Side-chain changes in a minibinder directed at a cyanobacterial PIN domain

The target was a PIN domain-containing protein from Cyanobacteriota: MTTVPELIFLDTNVYLIGAVDLNSYEGQILQWLGWETQGNDGIEVVISDELIDQISRVAKRLKNKDWAGEIIGRIWQKLNICYVQIDDFAQAEMESAGVIPREDIGVYLTAKAGHSQCFVSANHKLIRILAEETGEFECLTPFEFVSKYLVS

The starting binder had this sequence: VTREELRAAAAFVLERHPEWSRNARRIPDTPDGTLISFLRNAEMSLGPGALTPDERRVVEEMARQ

The two are predicted to dock like this:
């Protein structure tokens, strides 16, 4: 019996792809967490200002401000969240280390600060980097997450 | 602007929008930064009327610290 992780991190692409297409693997994860119905209180997603700001920027670019607001509201209203603050010194350290792409540092540090058990992203390059260089999370694509934890 | 005013702003927003209460059970113990983020995200989602002018002022002043 595979134990479902209780504290997970979802990358920006999971929220945006899932919100656009509820039949996608990303959408299946959001639905399982309670995106449209009452969710399970036992599973938390890790969130930060950095992640919210990235979601907002990309959602505005893809559609508009109102849609960005809808996604952010859904996260707070429907999901059980663990909200974390990122240390400015940690940000600077990761920028100088150069191991993780600059554009992904905020997302990585969010997951790290929240002590996430699982890191889920459609960005396959990032998943490989995090698995190889950090060893801090179970790093999965949405397909791998659904296959491992949601198909019983 | 005081920490008590920040917590009062968060509490009043939750009274007006109880659907946002899922994650805000522990306002007294919630760090100031998280409350500022909650209020910013509420305004971002619900629009400019989500916060009163006084509540917005509280958020903006606390965020500058």
């Amino acid at each position: 019996m595979t134990t479902v992780p209780e504290l997970i991190f979802l990358d920006t692409n999971v929220y945006l792809i899932g919100a656009v297409d509820l039949n996608s693997y990303e959408g299946q994860i959001l639905q399982w967490l309670g995106w449209e119905t009452q969710g399970n209180d036992g599973i938390e997603v890790v969130i930060s200002d950095e992640l919210i700001d990235q979601i907002s920027r990309v959602a505005k670019r893809l559609k508009n401000k109102d849609w960005a607001g809808e996604i952010i509201g859904r996260i707070w209203q429907k999901l059980n969240i663990c909200y974390v603050q990122i240390d400015d010194f940690a940000q600077a350290e990761m920028e100088s280390a150069g191991v993780i792409p600059r554009e992904d540092i905020g997302v990585y540090l969010t997951a790290k600060a929240g002590h996430s058990q699982c890191f889920v992203s459609a960005n396959h390059k990032l998943i490989r980097i995090l698995a190889e260089e950090t060893g801090e999370f179970e790093c999965l694509t949405p397909f791998e997450f659904v296959s491992k934890y949601l198909v019983s | 602007v005081t920490r008590e005013e920040l917590r009062a702003a968060a509490a009043f927003v939750l009274e007006r929008h109880p659907e946002w209460s899922r994650n805000a059970r522990r306002i007294p113990d919630t760090p100031d930064g998280t409350l500022i983020s909650f209020l910013r995200n509420a305004e971002m989602s619900l629009g400019p009327g989500a916060l009163t002018p006084d509540e917005r002022r509280v958020v903006e002043e606390m965020a500058r610290q």

All structures and binding effects described here came from prediction rather than measurement.

Step 1 made the change W20->S in a binder loop, where the tryptophan lay against target G73, W76 and Q77. The predicted grip on the target loosened. The variant could not be placed reliably, perhaps because serine was too small to cover this stretch of target helix.

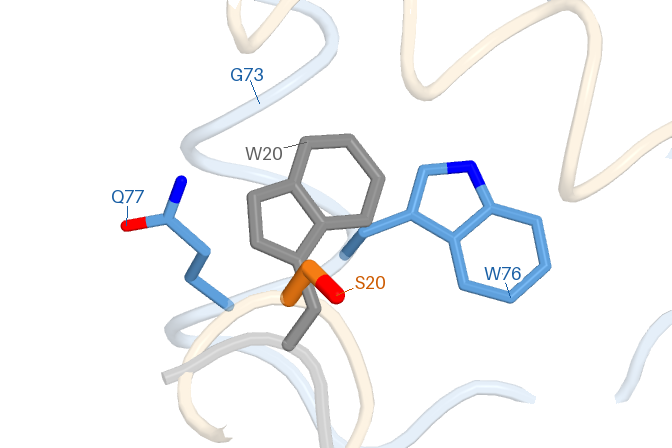
W20->S on the parent's pose, with the old side chain gray, the new one orange and target G73, W76 and Q77 blue. These views use one predicted model apiece and draw its polar contacts as dashes; the discussion ignores those that don't recur across predictions.

Step 2 tried W20->Q against the same three target residues. The change appeared strongly detrimental to predicted binding. No dependable pose emerged. A flexible, polar amide probably replaced the flat ring poorly, though why it fared worse than serine was unclear.

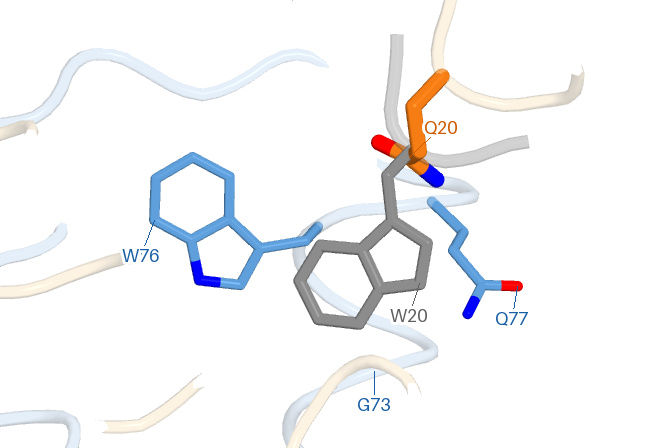
W20->Q on the parent's pose, beside target G73, W76 and Q77.

Step 3 introduced F38->L in the binder's second helix, where phenylalanine touched target W76. Compared with the parent, the variant showed a large gain in predicted affinity and became the new parent. Leucine kept that contact, and binder T34 and S37 now reached W76 too, while binder M44 eased away from target I72. The smaller side chain may have let the helix settle closer around the tryptophan.

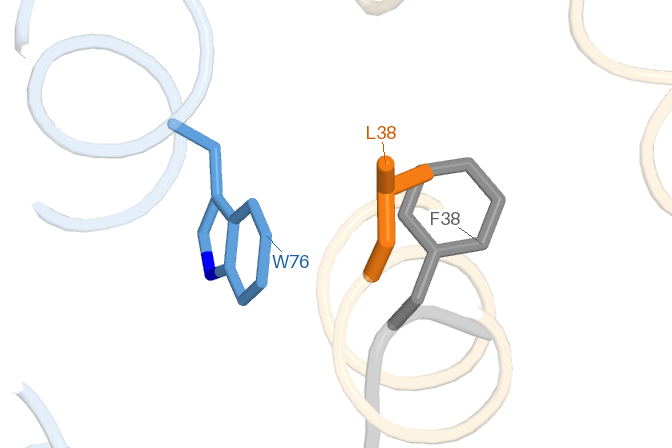
F38->L beside target W76.

Step 4 combined R22->Y, N23->E and L38->V. Binder R22 had formed a salt bridge with target D41, lain along Q77 to L79, and hydrogen-bonded to N80 and the K78 backbone. Binder N23 had hydrogen-bonded to the target backbone at W76, L79 and I81, and L38 had touched target W76. Under these changes, computed affinity moved sharply downward. No pose was trustworthy, and although lost polar bonds were a plausible cause, no single change could be blamed.

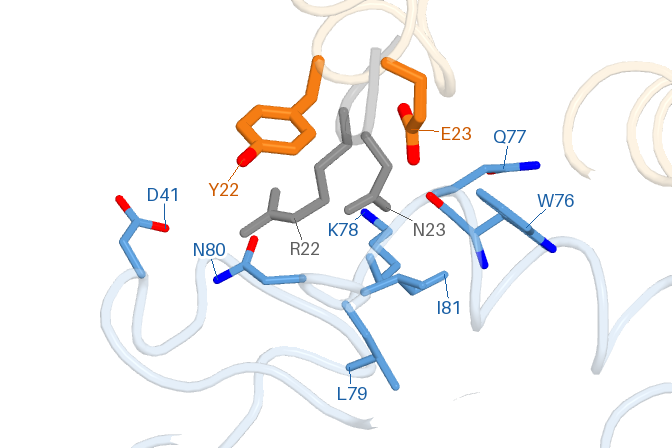
R22->Y and N23->E on the parent's pose, with target D41 and W76 through I81.

Step 5 combined W20->L, G33->V and M44->S. W20 had covered target G73, W76 and Q77, whereas binder G33 only grazed target Y83, and binder M44 grazed target S56, G69 and I72. The modelled grip loosened greatly. The binder's placement became uncertain. Loss of the aromatic ring may have contributed, but its effect was not isolated.

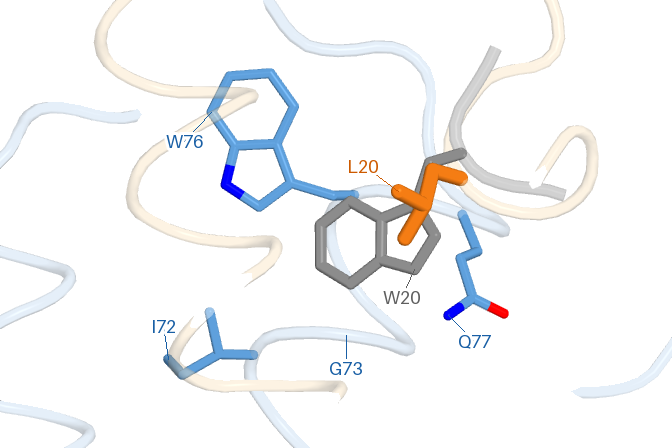
W20->L on the parent's pose, with target I72, G73, W76 and Q77.

Step 6 made F12->R in the binder's first helix, at a position without lasting target contact. It appeared inconsequential for predicted binding and was not kept. Arginine found no steady partner either, which probably explained the tolerance of so different a side chain.

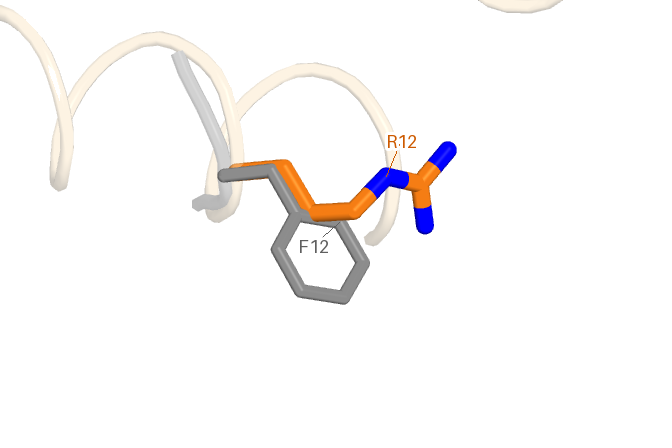
F12->R, with no target residue near enough to draw.

Step 7 made T34->I in the second helix, where threonine rested against target W76 and Y83. Relative to the parent, the variant showed a large loss of predicted affinity. It had no reliable pose. Isoleucine, also branched near the backbone but larger and nonpolar, may have crowded the two rings or removed useful polarity.

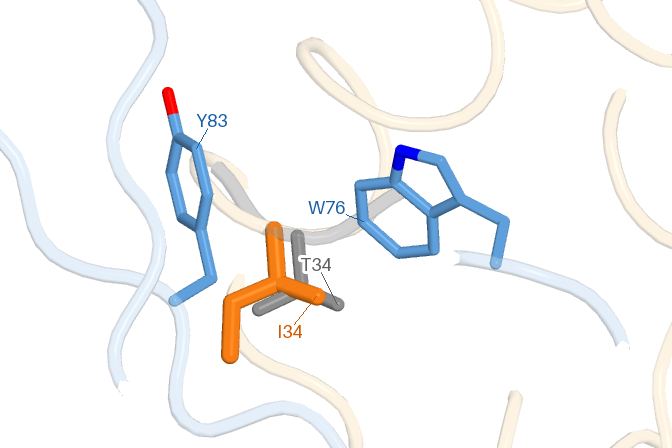
T34->I on the parent's pose, with target W76 and Y83.

Step 8 tested W20->Y at the loop contact with target G73, W76 and Q77. Under this change, computed affinity fell steeply. Tyrosine touched the same three residues, and binder R22 lost contact with target Q77. These small differences did not explain so large a drop, though the added hydroxyl may have been costly to bury.

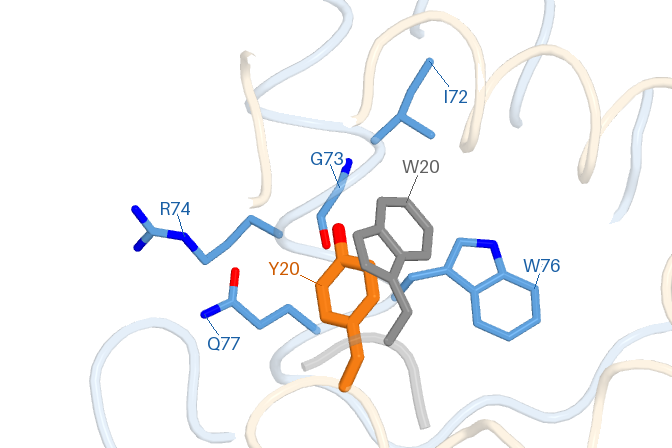
W20->Y with target I72, G73, R74, W76 and Q77.

Step 9 made N23->V, replacing the loop asparagine that bonded to the target backbone at W76, L79 and I81. The predicted grip slackened markedly. Valine only brushed target W76 and Q77, and binder R22 no longer lay along target Q77 to L79, although binder S37 gained a hydrogen bond to target Y83. The asparagine amide, which can both donate and accept hydrogen bonds, had probably anchored the loop.

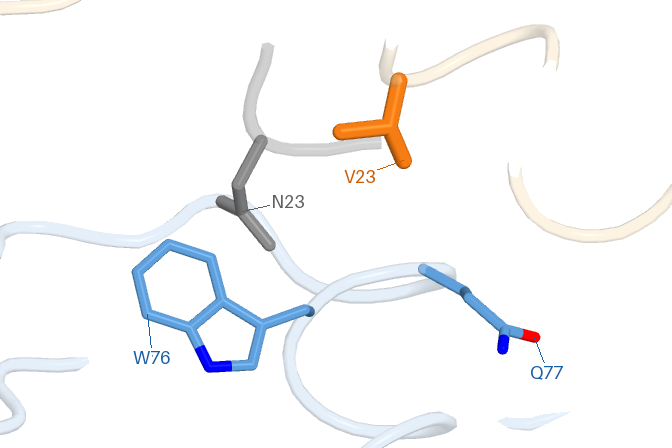
N23->V with the parent overlaid on the variant's pose, near target W76 and Q77.

Step 10 introduced S37->D in the second helix, where serine hydrogen-bonded to target D49 and touched W76 and Y83. The change appeared highly detrimental to modelled binding. No convincing pose was found. Replacing a hydrogen-bond donor with a negative charge likely caused repulsion from D49.

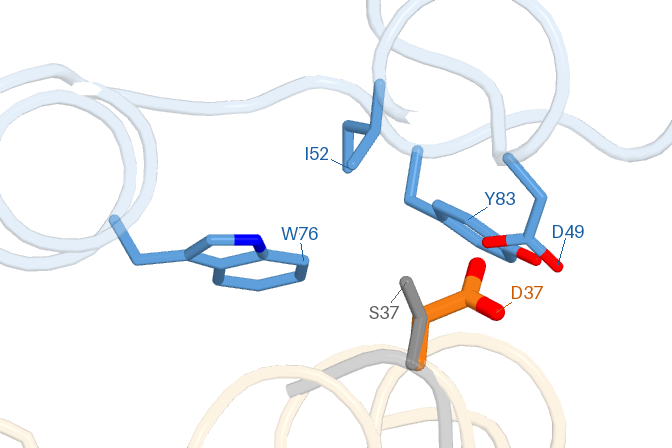
S37->D on the parent's pose, with target D49, I52, W76 and Y83.

Step 11 combined R22->W, N23->L and L38->M. The two loop residues had engaged target D41 and W76 through I81, and the leucine had touched target W76. Against the parent, predicted affinity showed a large loss. The complex was poorly defined. Hydrophobic side chains presumably could not rebuild the loop's hydrogen bonds, but the three effects were inseparable.

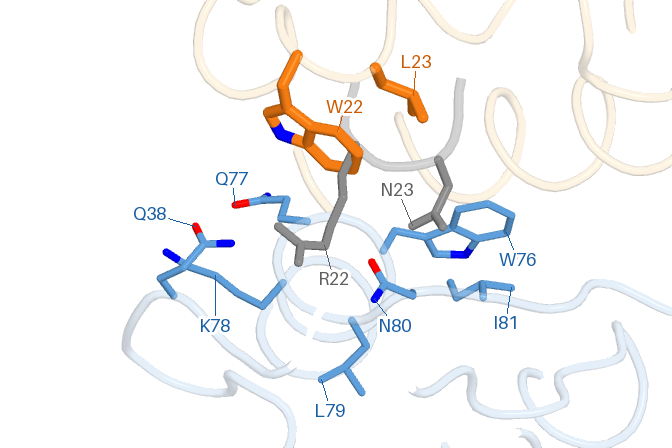
R22->W and N23->L on the parent's pose, with target Q38 and W76 through I81.

Step 12 tested W20->F, again opposite target G73, W76 and Q77. Computed affinity hardly moved, and the parent kept its tryptophan. Phenylalanine preserved all three contacts, and binder M44 regained target I72. Taken with the serine, glutamine and tyrosine results, this suggested a preference for an aromatic ring without a hydroxyl.

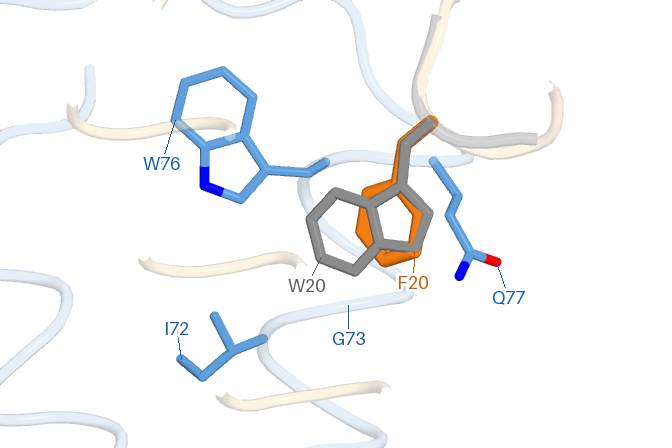
W20->F with target I72, G73, W76 and Q77.

Step 13 made L38->V alone, at the helix contact with target W76. The predicted grip loosened considerably. Valine still touched W76 and binder M44 reached target I72, but binder T34 lost target W76 and Y83, and binder S37 lost its bond to target D49. Position 38 seemed to set how the helix sat, with phenylalanine too bulky and valine too short.

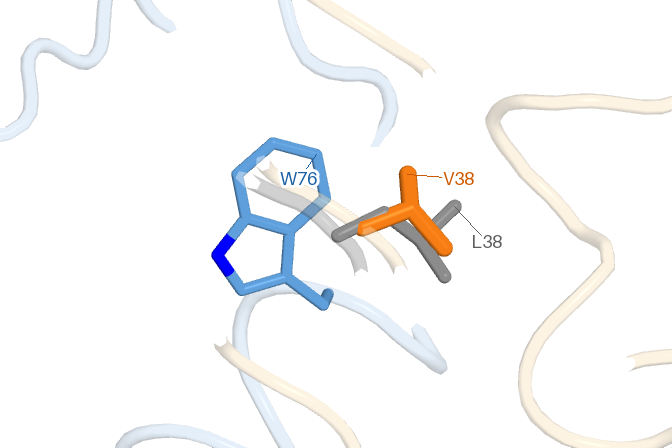
L38->V beside target W76.

Step 14 introduced G33->A in the second helix, where glycine skimmed target Y83. It appeared neutral for predicted binding and was not carried forward. The new methyl group touched target Y83 and Q85, apparently fitting without burying enough surface to matter.

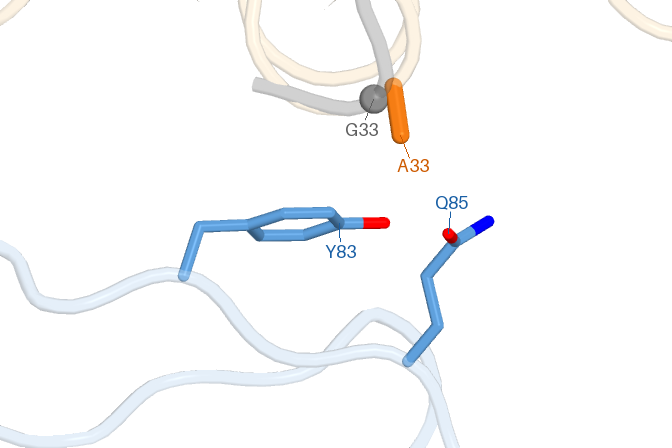
G33->A with target Y83 and Q85.

Step 15 tried N23->I at the asparagine bonded to the backbone of target W76, L79 and I81. Compared with the parent, the variant lost much predicted affinity. It could not be positioned with confidence. Like valine, isoleucine had no polar side-chain atoms, so the same missing hydrogen bonds were the likely cause.

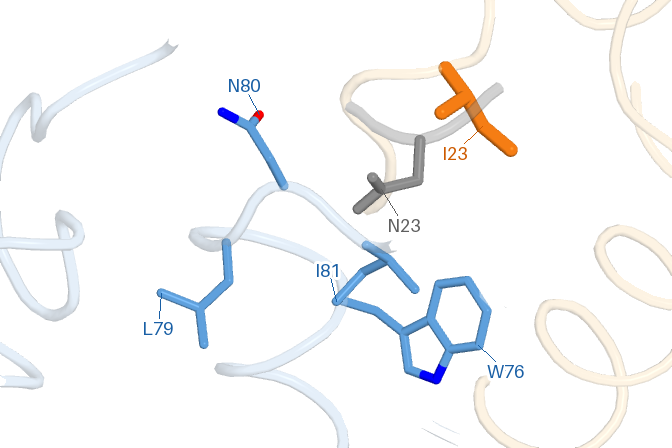
N23->I on the parent's pose, with target W76, L79, N80 and I81.

Step 16 made R22->D, replacing the arginine that paired with target D41 and contacted Q77 through N80. Under this charge reversal, modelled affinity dropped sharply. No reliable pose remained. Aspartate was probably too short to span those residues and may have been repelled by D41.

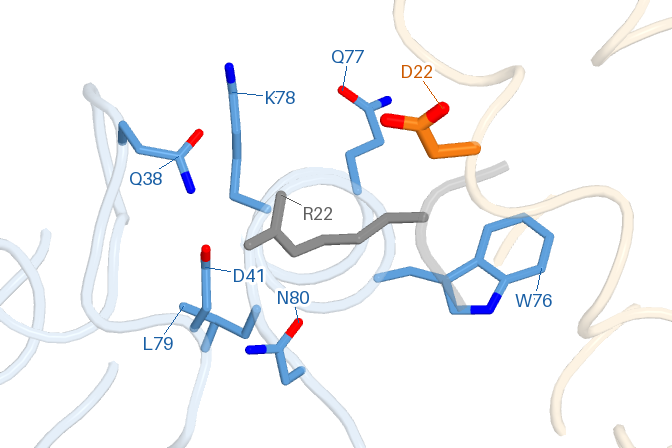
R22->D on the parent's pose, with target Q38, D41 and W76 through N80.

Step 17 combined R22->K, T34->W and S45->L. The arginine had engaged target D41 and Q77 through N80, the threonine had touched target W76 and Y83, and the serine, in the second helix, had hydrogen-bonded to the backbone of target G69. The predicted grip weakened greatly. The pose was uncertain. Lysine kept the charge, so its more limited hydrogen bonding, the bulk of tryptophan or the lost serine hydroxyl could each have been responsible.

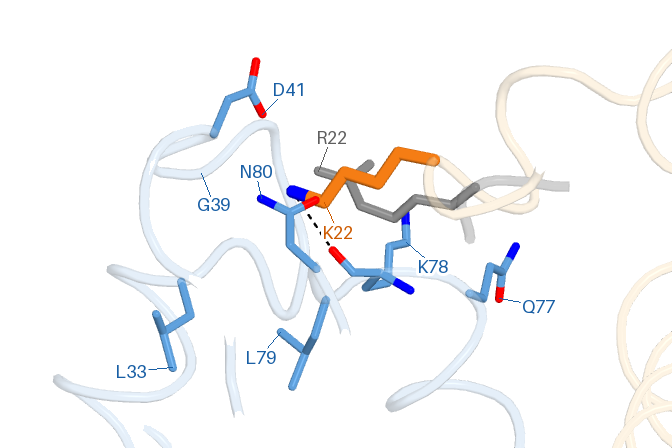
R22->K on the parent's pose, with target D41 and Q77 through N80.

Step 18 combined F12->R, T34->Q and N41->S. Binder F12 had no stable contact, T34 touched target W76 and Y83, and N41, also in the second helix, lay against target I72 and W76. Together the changes appeared beneficial to predicted binding, and all were kept. Binder S41 hydrogen-bonded to target W76 and left I72, Q34 retained both aromatic contacts, and R12 still had no steady partner. The binder's G33 backbone bonded to target Y83 and its M44 settled against target S56 and I72, while its R22 lost the salt bridge to target D41. A smaller residue at 41 and a flexible, polar one at 34 may have seated the helix better. Neither was tested alone, and F12->R by itself had been neutral.

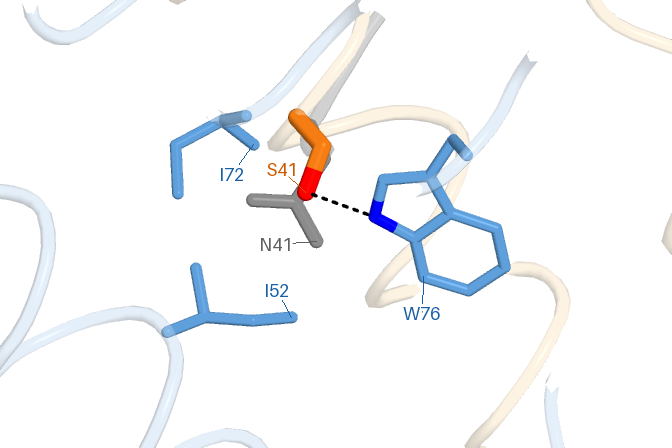
N41->S with target I52, I72 and W76.

The best design overall carried F12->R, T34->Q, F38->L and N41->S, and was predicted to bind far better than the start, with a confidently modelled interface. Its sequence was: VTREELRAAAARVLERHPEWSRNARRIPDTPDGQLISLLRSAEMSLGPGALTPDERRVVEEMARQ

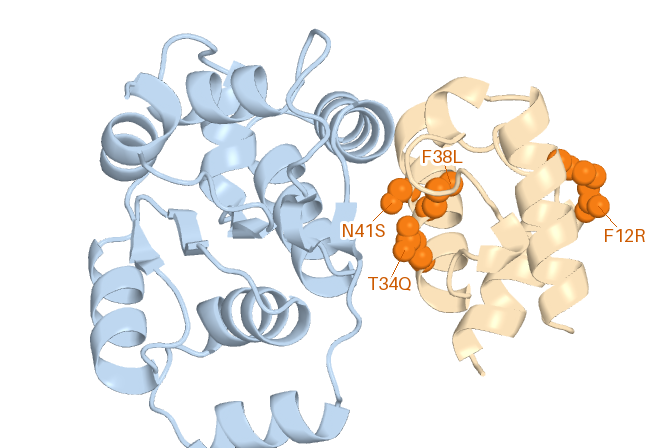
The final complex, with the target pale blue, the binder pale orange and side chains that differ from the start as orange spheres.

Overall, the predictions favored a binder that surrounded target W76 with a loop and a helix. In the loop, they favored tryptophan or phenylalanine at 20 against target G73, W76 and Q77, and asparagine at 23 to bond with the target backbone. Arginine was preferred at 22, along target Q77 to N80, although the best design did without its salt bridge. In the helix, they favored leucine at 38, serine at 37 facing target D49, and glutamine at 34 together with serine at 41. Binder M44 and S45 extended the interface but were never varied alone, while positions 12 and 33 tolerated arginine and alanine, respectively. The predictions disfavored serine, glutamine or tyrosine at 20, branched hydrophobic residues at 23, aspartate at 22 or 37, isoleucine at 34, and phenylalanine or valine at 38.